The binder covers a mostly helical surface of the target, a DUF559 domain-containing protein from Actinomadura; the name marks a domain of unknown function. This surface mixes greasy patches of leucine, valine, methionine and proline with histidines and a scatter of acidic and basic side chains, and short loops border it. The binder is a 64-residue minibinder made of two helices joined by a loop. Every structure described here is predicted, and every label of stronger or weaker binding is derived from how those predicted interfaces score, so nothing is measured.

Target sequence: MHSYTILPKHLRLWDGWQVVGPERLFLELAATMPRMDLIVAGDHMLRHGLTTRTRLNSFLNKDCYRRRGVRRAKSAMPHLDEKSDSPPETRLRMLIVDAGLPRPIANRDVVTERGVWLARPDLSYPALQIAIQYEGAHHQQDYKQYSYDIERDGRLIEHGWIVIRVNKDGLFGNPRTVLNRIRKAIADRSPA
Starting binder sequence: MSRTMIAFAALILLTLQDAIKKIREILEKGGNSEESIEEIKKLLKKFIKGTKELLEYPEDREKQ

Predicted structure:
Amino acid sequence: MHSYTILPKHLRLWDGWQVVGPERLFLELAATMPRMDLIVAGDHMLRHGLTTRTRLNSFLNKDCYRRRGVRRAKSAMPHLDEKSDSPPETRLRMLIVDAGLPRPIANRDVVTERGVWLARPDLSYPALQIAIQYEGAHHQQDYKQYSYDIERDGRLIEHGWIVIRVNKDGLFGNPRTVLNRIRKAIADRSPA
Amino acid sequence: MSRTMIAFAALILLTLQDAIKKIREILEKGGNSEESIEEIKKLLKKFIKGTKELLEYPEDREKQ
């Protein structure tokens, strides 16, 4: 898509709104959004299949070299993760990475040696058997979901996993405390 | 309205366009079959979940 022209077919799709393509939108967001929000948007685009890493990289390298925000967009690309399932999970992952801790794995299934599925933690360190779970507000208000979460965490604990649960107040209000809990878990599970 | 909220609105619109395209493709391929209906339900649930997450998300860059 050339940046010189607005395609006529988009001018009257929805009450006169014009919708740019996802690669162009990502670049425009890079020019103006906080870095964290940009990564949230990129993860969303990848998760929903709106674009791919290849298409984003091609766009940033070939069609937009001189445009505002290209440097910020390129610097965000290594941090995107299509396996992130929600914006809070993206922020929690980046909180960990930006603190200098090892990059956790998003939404990887935990399976026993016999092939029995235990859980899919939001973030994990499988080699250390550390699971990190983000608790949204819906989990606290839904008894069935709350009970399911307890049983899932219990299965992980029974199989030797440390389970760290993070809610909105921890992520947004007390990130240092969240990081200290994760640091301690990593230290406890790392070889001396 | 903050730039983040405008950006998320644009992202939601783009996601809706993609969902509509996929629904059209499902209907063209499988018609009104039970399999097609179930696929469409999954797409809509994913879209609604993603939209709620973006709209509930933080919020308040406007304080700055």

In the starting design, helix 1 of the binder lays a hydrophobic stripe on the target. F8 meets target M33 and V40, A10 meets L25, L11 reaches L25, A41, H44 and M45, and L14 sits against V19, P22 and L50. T15 hydrogen-bonds to target H44. Helix 2 is more polar: K46 and K49 hydrogen-bond to the target backbone at R47 and D85, L54 rests on H44, Y57 contacts P87, R91 and F172, and R61 forms a salt bridge with D37. This is the first best design so far, and each mutant is compared with the best at that point.

The E53K/L54Y mutant changes two neighbors on helix 2, and it is predicted to bind far more weakly than the starting design. Before the edits, binder E53 touches target S86 and P87, and L54 touches H44. Afterwards K53 keeps only S86, while Y54 reaches V40, H44 and P87 and hydrogen-bonds to H44. The larger side chain therefore makes more contacts without a predicted benefit, perhaps because its bulk suits this spot poorly. The reversed charge at position 53 may also contribute, and the pair cannot be separated. The starting design remains the best design so far.

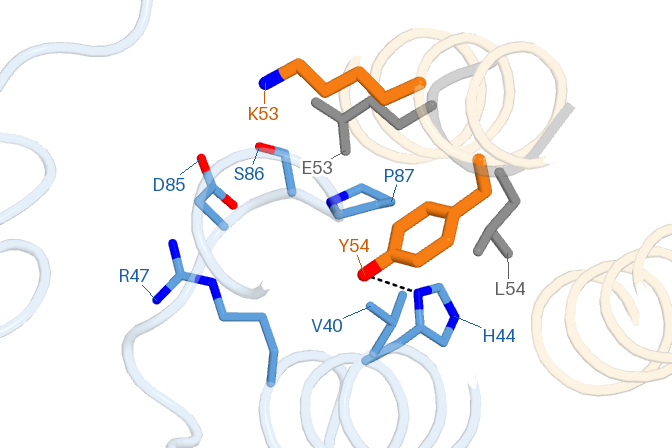
Close-up of E53K/L54Y, with the old side chains in gray, the new ones in orange and target residues V40, H44, R47, D85, S86 and P87 in blue. In every panel, a dashed line is a polar contact in that particular model; some don't hold up in repeat predictions, and the text doesn't count them.

L11A/E56M pairs an edit in the middle of helix 1 with one on helix 2. Predicted affinity decreases by a large margin. In the starting design, binder L11 fills a greasy area between target L25, A41, H44 and M45, whereas E56 only brushes H138. The model gives no trustworthy placement for this mutant, so its new contacts cannot be read. A likely reason is that alanine is too small to replace the hydrophobic surface of leucine, though E56M is not ruled out. The starting design is kept.

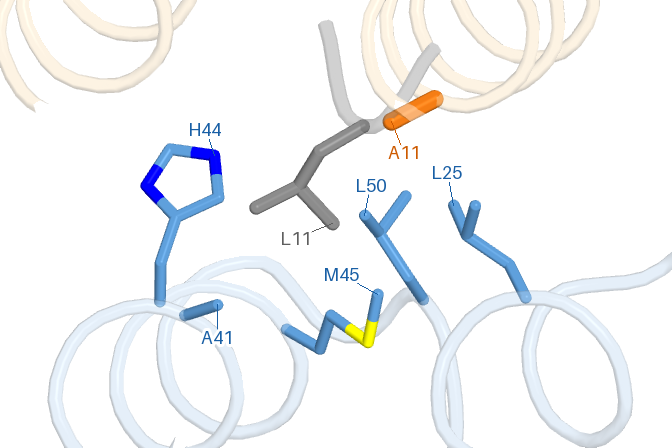
Close-up of L11A beside target residues L25, A41, H44, M45 and L50.

In the R3P/R61Q mutant, one edit lies near the start of helix 1 and the other near the end of helix 2. Its predicted affinity is essentially unchanged. Binder R3 loses its contact with target T32 when it becomes proline, and T4 beside it lets go of M33. At position 61, the salt bridge to D37 disappears, and Q61 leans on F172 instead. It may be that the new contact offsets the lost charge pairing, or that neither matters much here. With no gain, the starting design is still the best design so far.

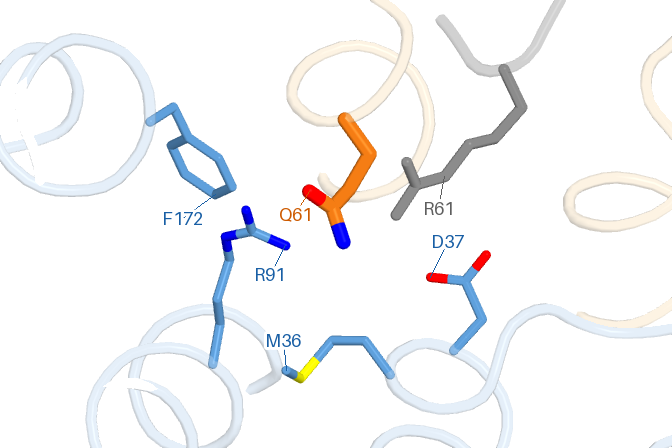
Close-up of R61Q near target residues M36, D37, R91 and F172.

L54M/Y57R alters two helix 2 residues that face the target, and the pair is computed to be strongly unfavorable. Binder M54 keeps the contact with H44 and adds P87. Y57 starts out against P87, R91 and F172, with a hydrogen bond to R91; R57 gives these up for a salt bridge with D37 and lies close to R91, which carries the same charge. The whole binder also shifts, and T4 loses its hydrogen bond to D37. Repulsion between the two arginines is a plausible cause, but L54M may share the blame. The starting design carries on.

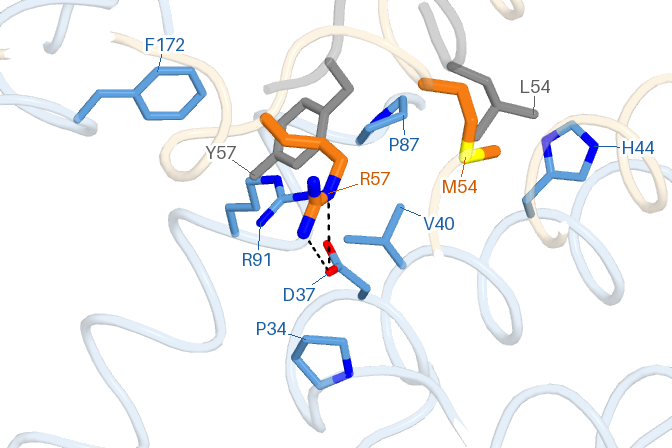
Close-up of L54M/Y57R with target residues P34, D37, V40, H44, P87, R91 and F172.

The K22I/L54A mutant, with one edit toward the end of helix 1 and one on helix 2, is predicted to bind far more weakly. Binder K22 normally uses its side chain to hydrogen-bond to the backbone of target H48, and L54 rests on H44. No reliable pose emerges for the mutant, so what replaces these contacts is unknown. Isoleucine cannot make the hydrogen bond and alanine offers less greasy surface, so either edit could weaken the interface. The best design so far does not change.

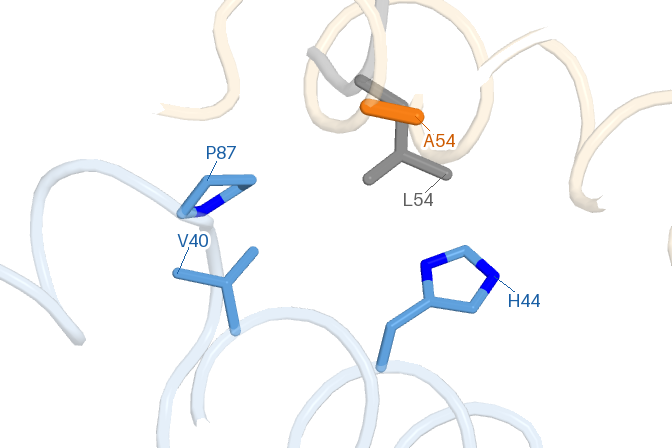
Close-up of L54A with target residues V40, H44 and P87.

T4L/Q64H changes a residue near the start of helix 1 and the last residue of the chain. This mutant is predicted to bind more tightly than the starting design. Binder T4 touches target M33 and D37 and hydrogen-bonds to D37; L4 touches the same two residues without the hydrogen bond. Q64 has no steady partner, while H64 settles on F172. R3 and A7 each lose a contact, with T32 and L29. The extra hydrophobic surface of leucine beside M33 may help, as may the aromatic histidine on F172, but the two effects are not isolated. T4L/Q64H becomes the best design so far, and both edits are carried forward.

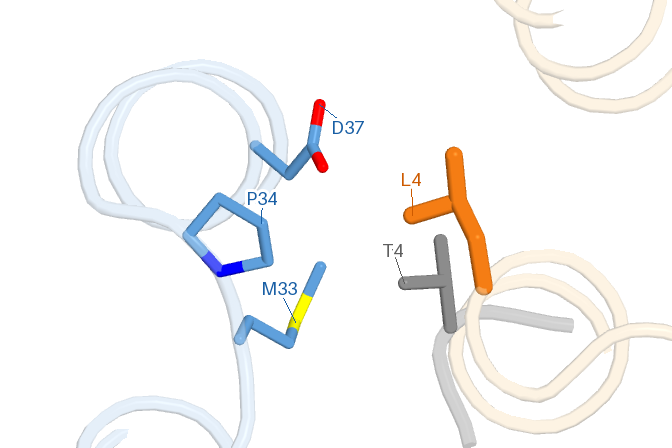
Close-up of T4L beside target residues M33, P34 and D37.

T15A/G50Q places one edit on each helix, both near target H48. It is computed to be strongly unfavorable. Binder T15 hydrogen-bonds to H44 and touches H48 and L50, but A15 merely grazes L50. Across the interface, G50 barely reaches H44 and H48, while Q50 gains a hydrogen bond and close contact with H48. Elsewhere, K46 loses its hydrogen bond to the backbone of R47, and D18 leaves L50. Alanine's side chain cannot hydrogen-bond, which probably costs something at H44, and the new glutamine bond does not make up for it. T4L/Q64H stays in front.

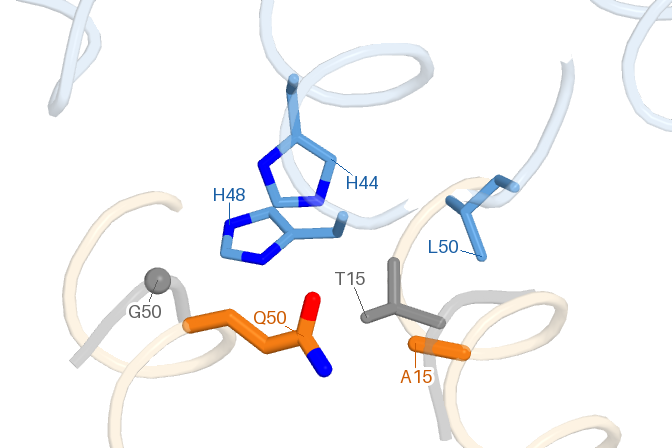
Close-up of T15A/G50Q with target residues H44, H48 and L50.

L14F/R61N enlarges a buried side chain on helix 1 and shortens a charged one on helix 2, and its predicted affinity decreases sharply. Binder L14 nestles against target V19, P22 and L25. R61 pairs with D37 while lying near the like-charged R91. The mutant has no dependable pose, so the contacts of F14 and N61 remain unknown. Phenylalanine may simply be too big for the space at position 14, although the loss of charge at 61 is mixed into the same result. T4L/Q64H remains the best design so far.

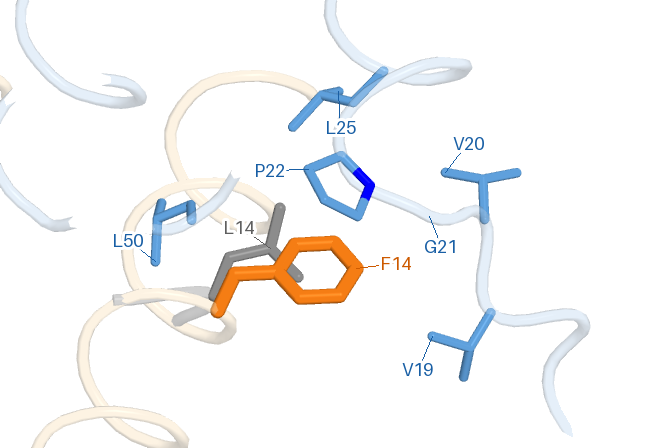
Close-up of L14F with target residues V19, V20, G21, P22, L25 and L50.

With R61K/H64Q, both edits fall at the end of the binder, and predicted affinity stays about level. Binder K61 keeps the salt bridge with target D37, still sits near R91 and adds contact with F172. Q64 touches F172 just as H64 does. The result fits the chemistry, since lysine preserves the positive charge and glutamine preserves the contact. It also leaves open how much the histidine itself contributes. The best design so far is unchanged.

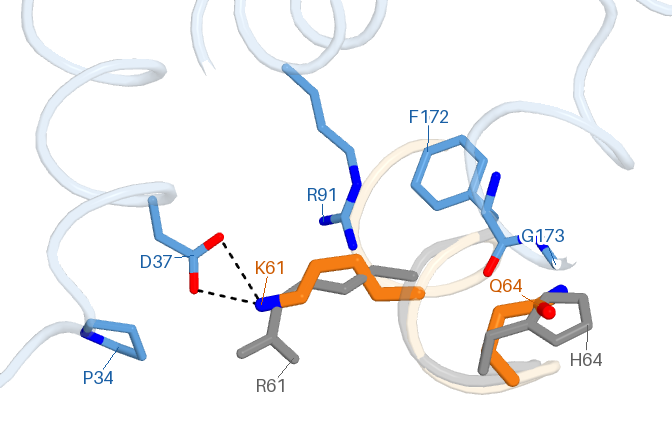
Close-up of R61K/H64Q with target residues P34, D37, R91, F172 and G173.

The A10G/L14Y mutant edits two helix 1 residues that face the same greasy patch, and it is predicted to bind far more weakly. Binder A10 loses its contact with target L25 on becoming glycine. Y14, by contrast, spreads over V19, V20, G21, P22, L25 and L50, well beyond the reach of L14. On helix 2, Y57 loses R91 and K46 loses R47. More contacts at position 14 thus accompany a worse prediction, perhaps because the large ring crowds this area, though A10G could also be at fault. T4L/Q64H is retained.

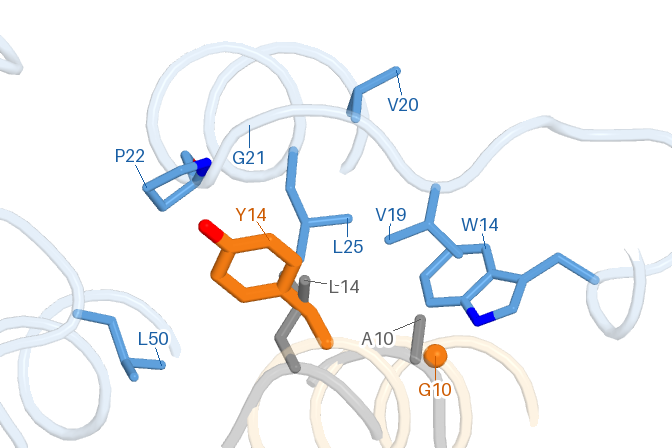
Close-up of A10G/L14Y with target residues W14, V19, V20, G21, P22, L25 and L50.

L14V/E53D trims one side chain on each helix, and the mutant is predicted to bind more tightly than T4L/Q64H. Binder V14 still touches target P22 and L25 but leaves V19. D53 keeps P87 and gives up S86, and Y57 loses a hydrogen bond to D37. Counting contacts would not foretell this gain. One inference is that valine stays hydrophobic while relieving crowding around position 14; the shorter acid at 53 may matter too. Both edits are carried forward, so the best design so far now holds T4L, Q64H, L14V and E53D.

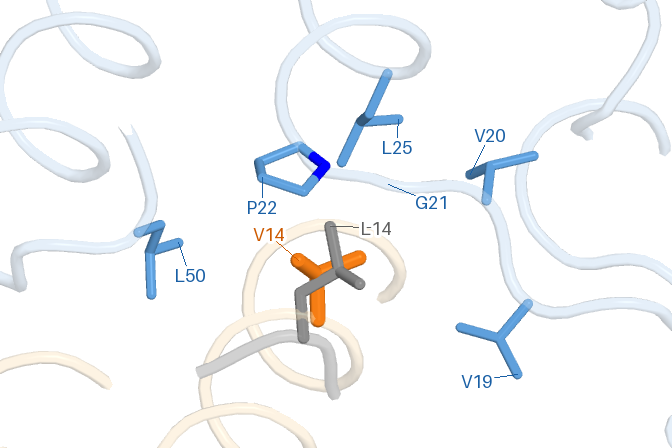
Close-up of L14V with target residues V19, V20, G21, P22, L25 and L50.

N32F/K41R touches the loop between the helices and the early part of helix 2. It is computed to be strongly unfavorable. Neither binder N32 nor K41 has a steady target contact beforehand, and the mutant yields no pose firm enough to interpret. The contacts do not explain the drop. An exposed phenylalanine might disturb the binder itself, but that is only a guess. The best design so far stands.

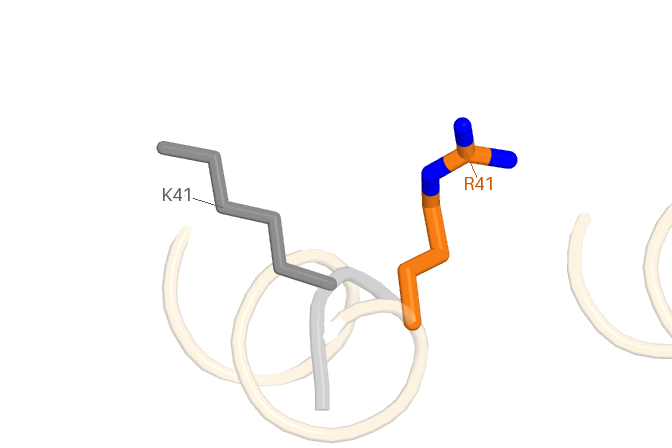
Close-up of K41R, where no target residue lies close enough to be drawn.

A7Q/E59K adds a longer polar side chain on helix 1 and reverses a charge on helix 2, yet predicted affinity hardly moves. Binder A7 only skims target L29 and M33, whereas Q7 rests firmly on both and hydrogen-bonds to T32. Position 59 has no steady contact before or after, and L13 loses W14. The added contacts at position 7 may be balanced by that loss. The best design so far stays in place.

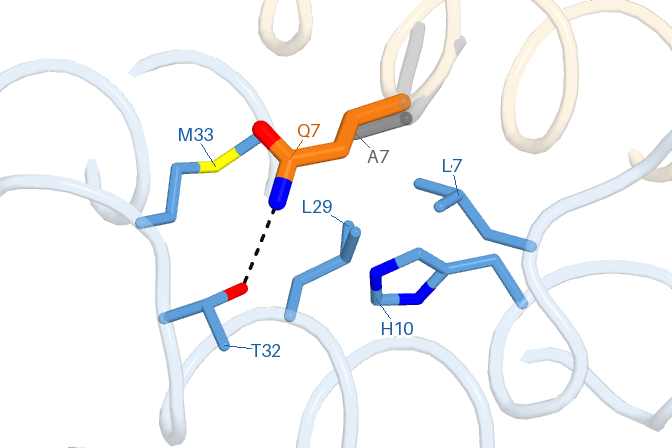
Close-up of A7Q with target residues L7, H10, L29, T32 and M33.

In L4H/K22H, two histidines enter helix 1, and the mutant is predicted to bind more weakly. Binder L4 rests on target D37, and H4 hydrogen-bonds to it instead. K22 loses its side-chain hydrogen bond to the backbone of H48, and H22 finds no steady partner. D60 on helix 2 also drops its salt bridge with K168. Losing the reach and charge of lysine may hurt, but the share due to L4H is unknown. The best design so far is not replaced.

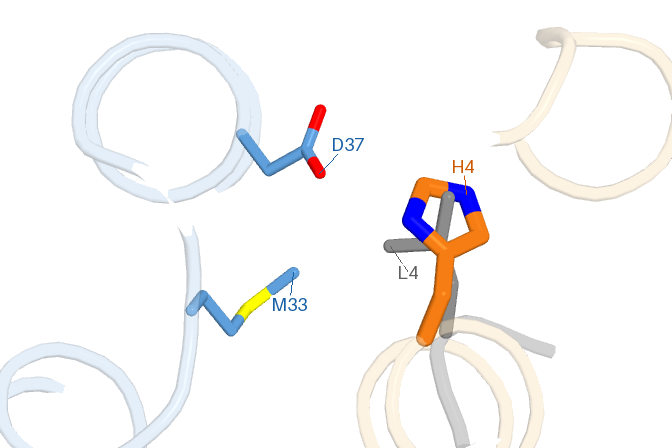
Close-up of L4H with target residues M33 and D37.

L54I/E56Q makes two modest swaps on helix 2, and predicted affinity decreases. Binder I54 touches target H44 just as L54 does, and position 56 has no steady contact either way. Y57 gains a hydrogen bond to D37, but L13 loses W14, and K46 comes near the like-charged R47. These changes do not clearly account for the drop, though the different shape of isoleucine may play a part. The best design so far holds its place.

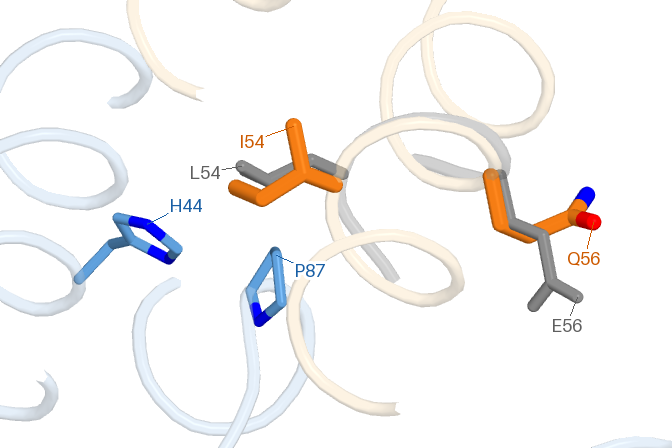
Close-up of L54I/E56Q with target residues H44 and P87.

The overall best is therefore the design carrying T4L, L14V, E53D and Q64H, which is predicted to bind more tightly than the starting design.

Final binder sequence: MSRLMIAFAALILVTLQDAIKKIREILEKGGNSEESIEEIKKLLKKFIKGTKDLLEYPEDREKH

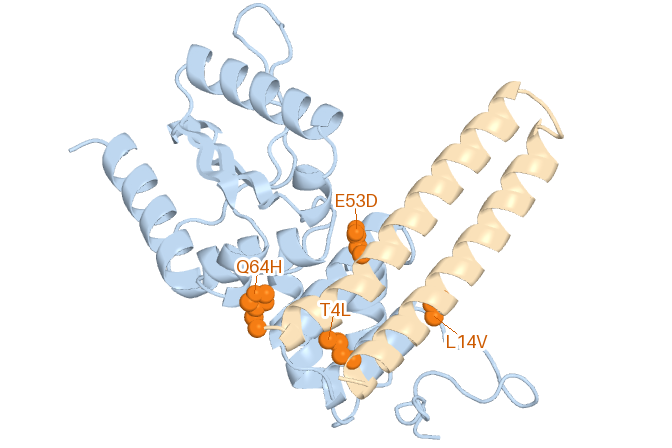
The whole final complex, with the target in pale blue, the binder in pale orange and the side chains that differ from the start as orange spheres.

Taken together, the predictions favor a binder whose helix 1 offers this target a compact hydrophobic face. Position 11 appears to need a side chain as large as leucine to cover L25, A41, H44 and M45. Position 14 favors a small greasy residue against P22 and L25; valine appears in a gain, while phenylalanine and tyrosine appear in large losses. Position 4 favors leucine near M33 and D37, where a hydrogen bond to D37 brings no evident advantage. A small residue at 10 and threonine at 15, which bonds to H44, are also worth keeping.

On helix 2, leucine at 54 looks hard to replace, since tyrosine, methionine, alanine and isoleucine all come with weaker predictions. Tyrosine at 57 suits P87, R91 and F172, and a positive charge there is best avoided beside R91. A short acid at 53 is compatible with the gain, while lysine appears in a loss. Lysine at 22 can hold the backbone of H48, and both of its replacements accompany losses. Position 61 is more tolerant: lysine and glutamine cost little, so the salt bridge to D37 seems helpful at most. At 64, histidine and glutamine can both rest on F172.

Since every mutant changes two residues, these preferences remain provisional. The broader lesson is that extra contacts do not guarantee a better prediction, and that fit within the greasy patch seems to matter more than size.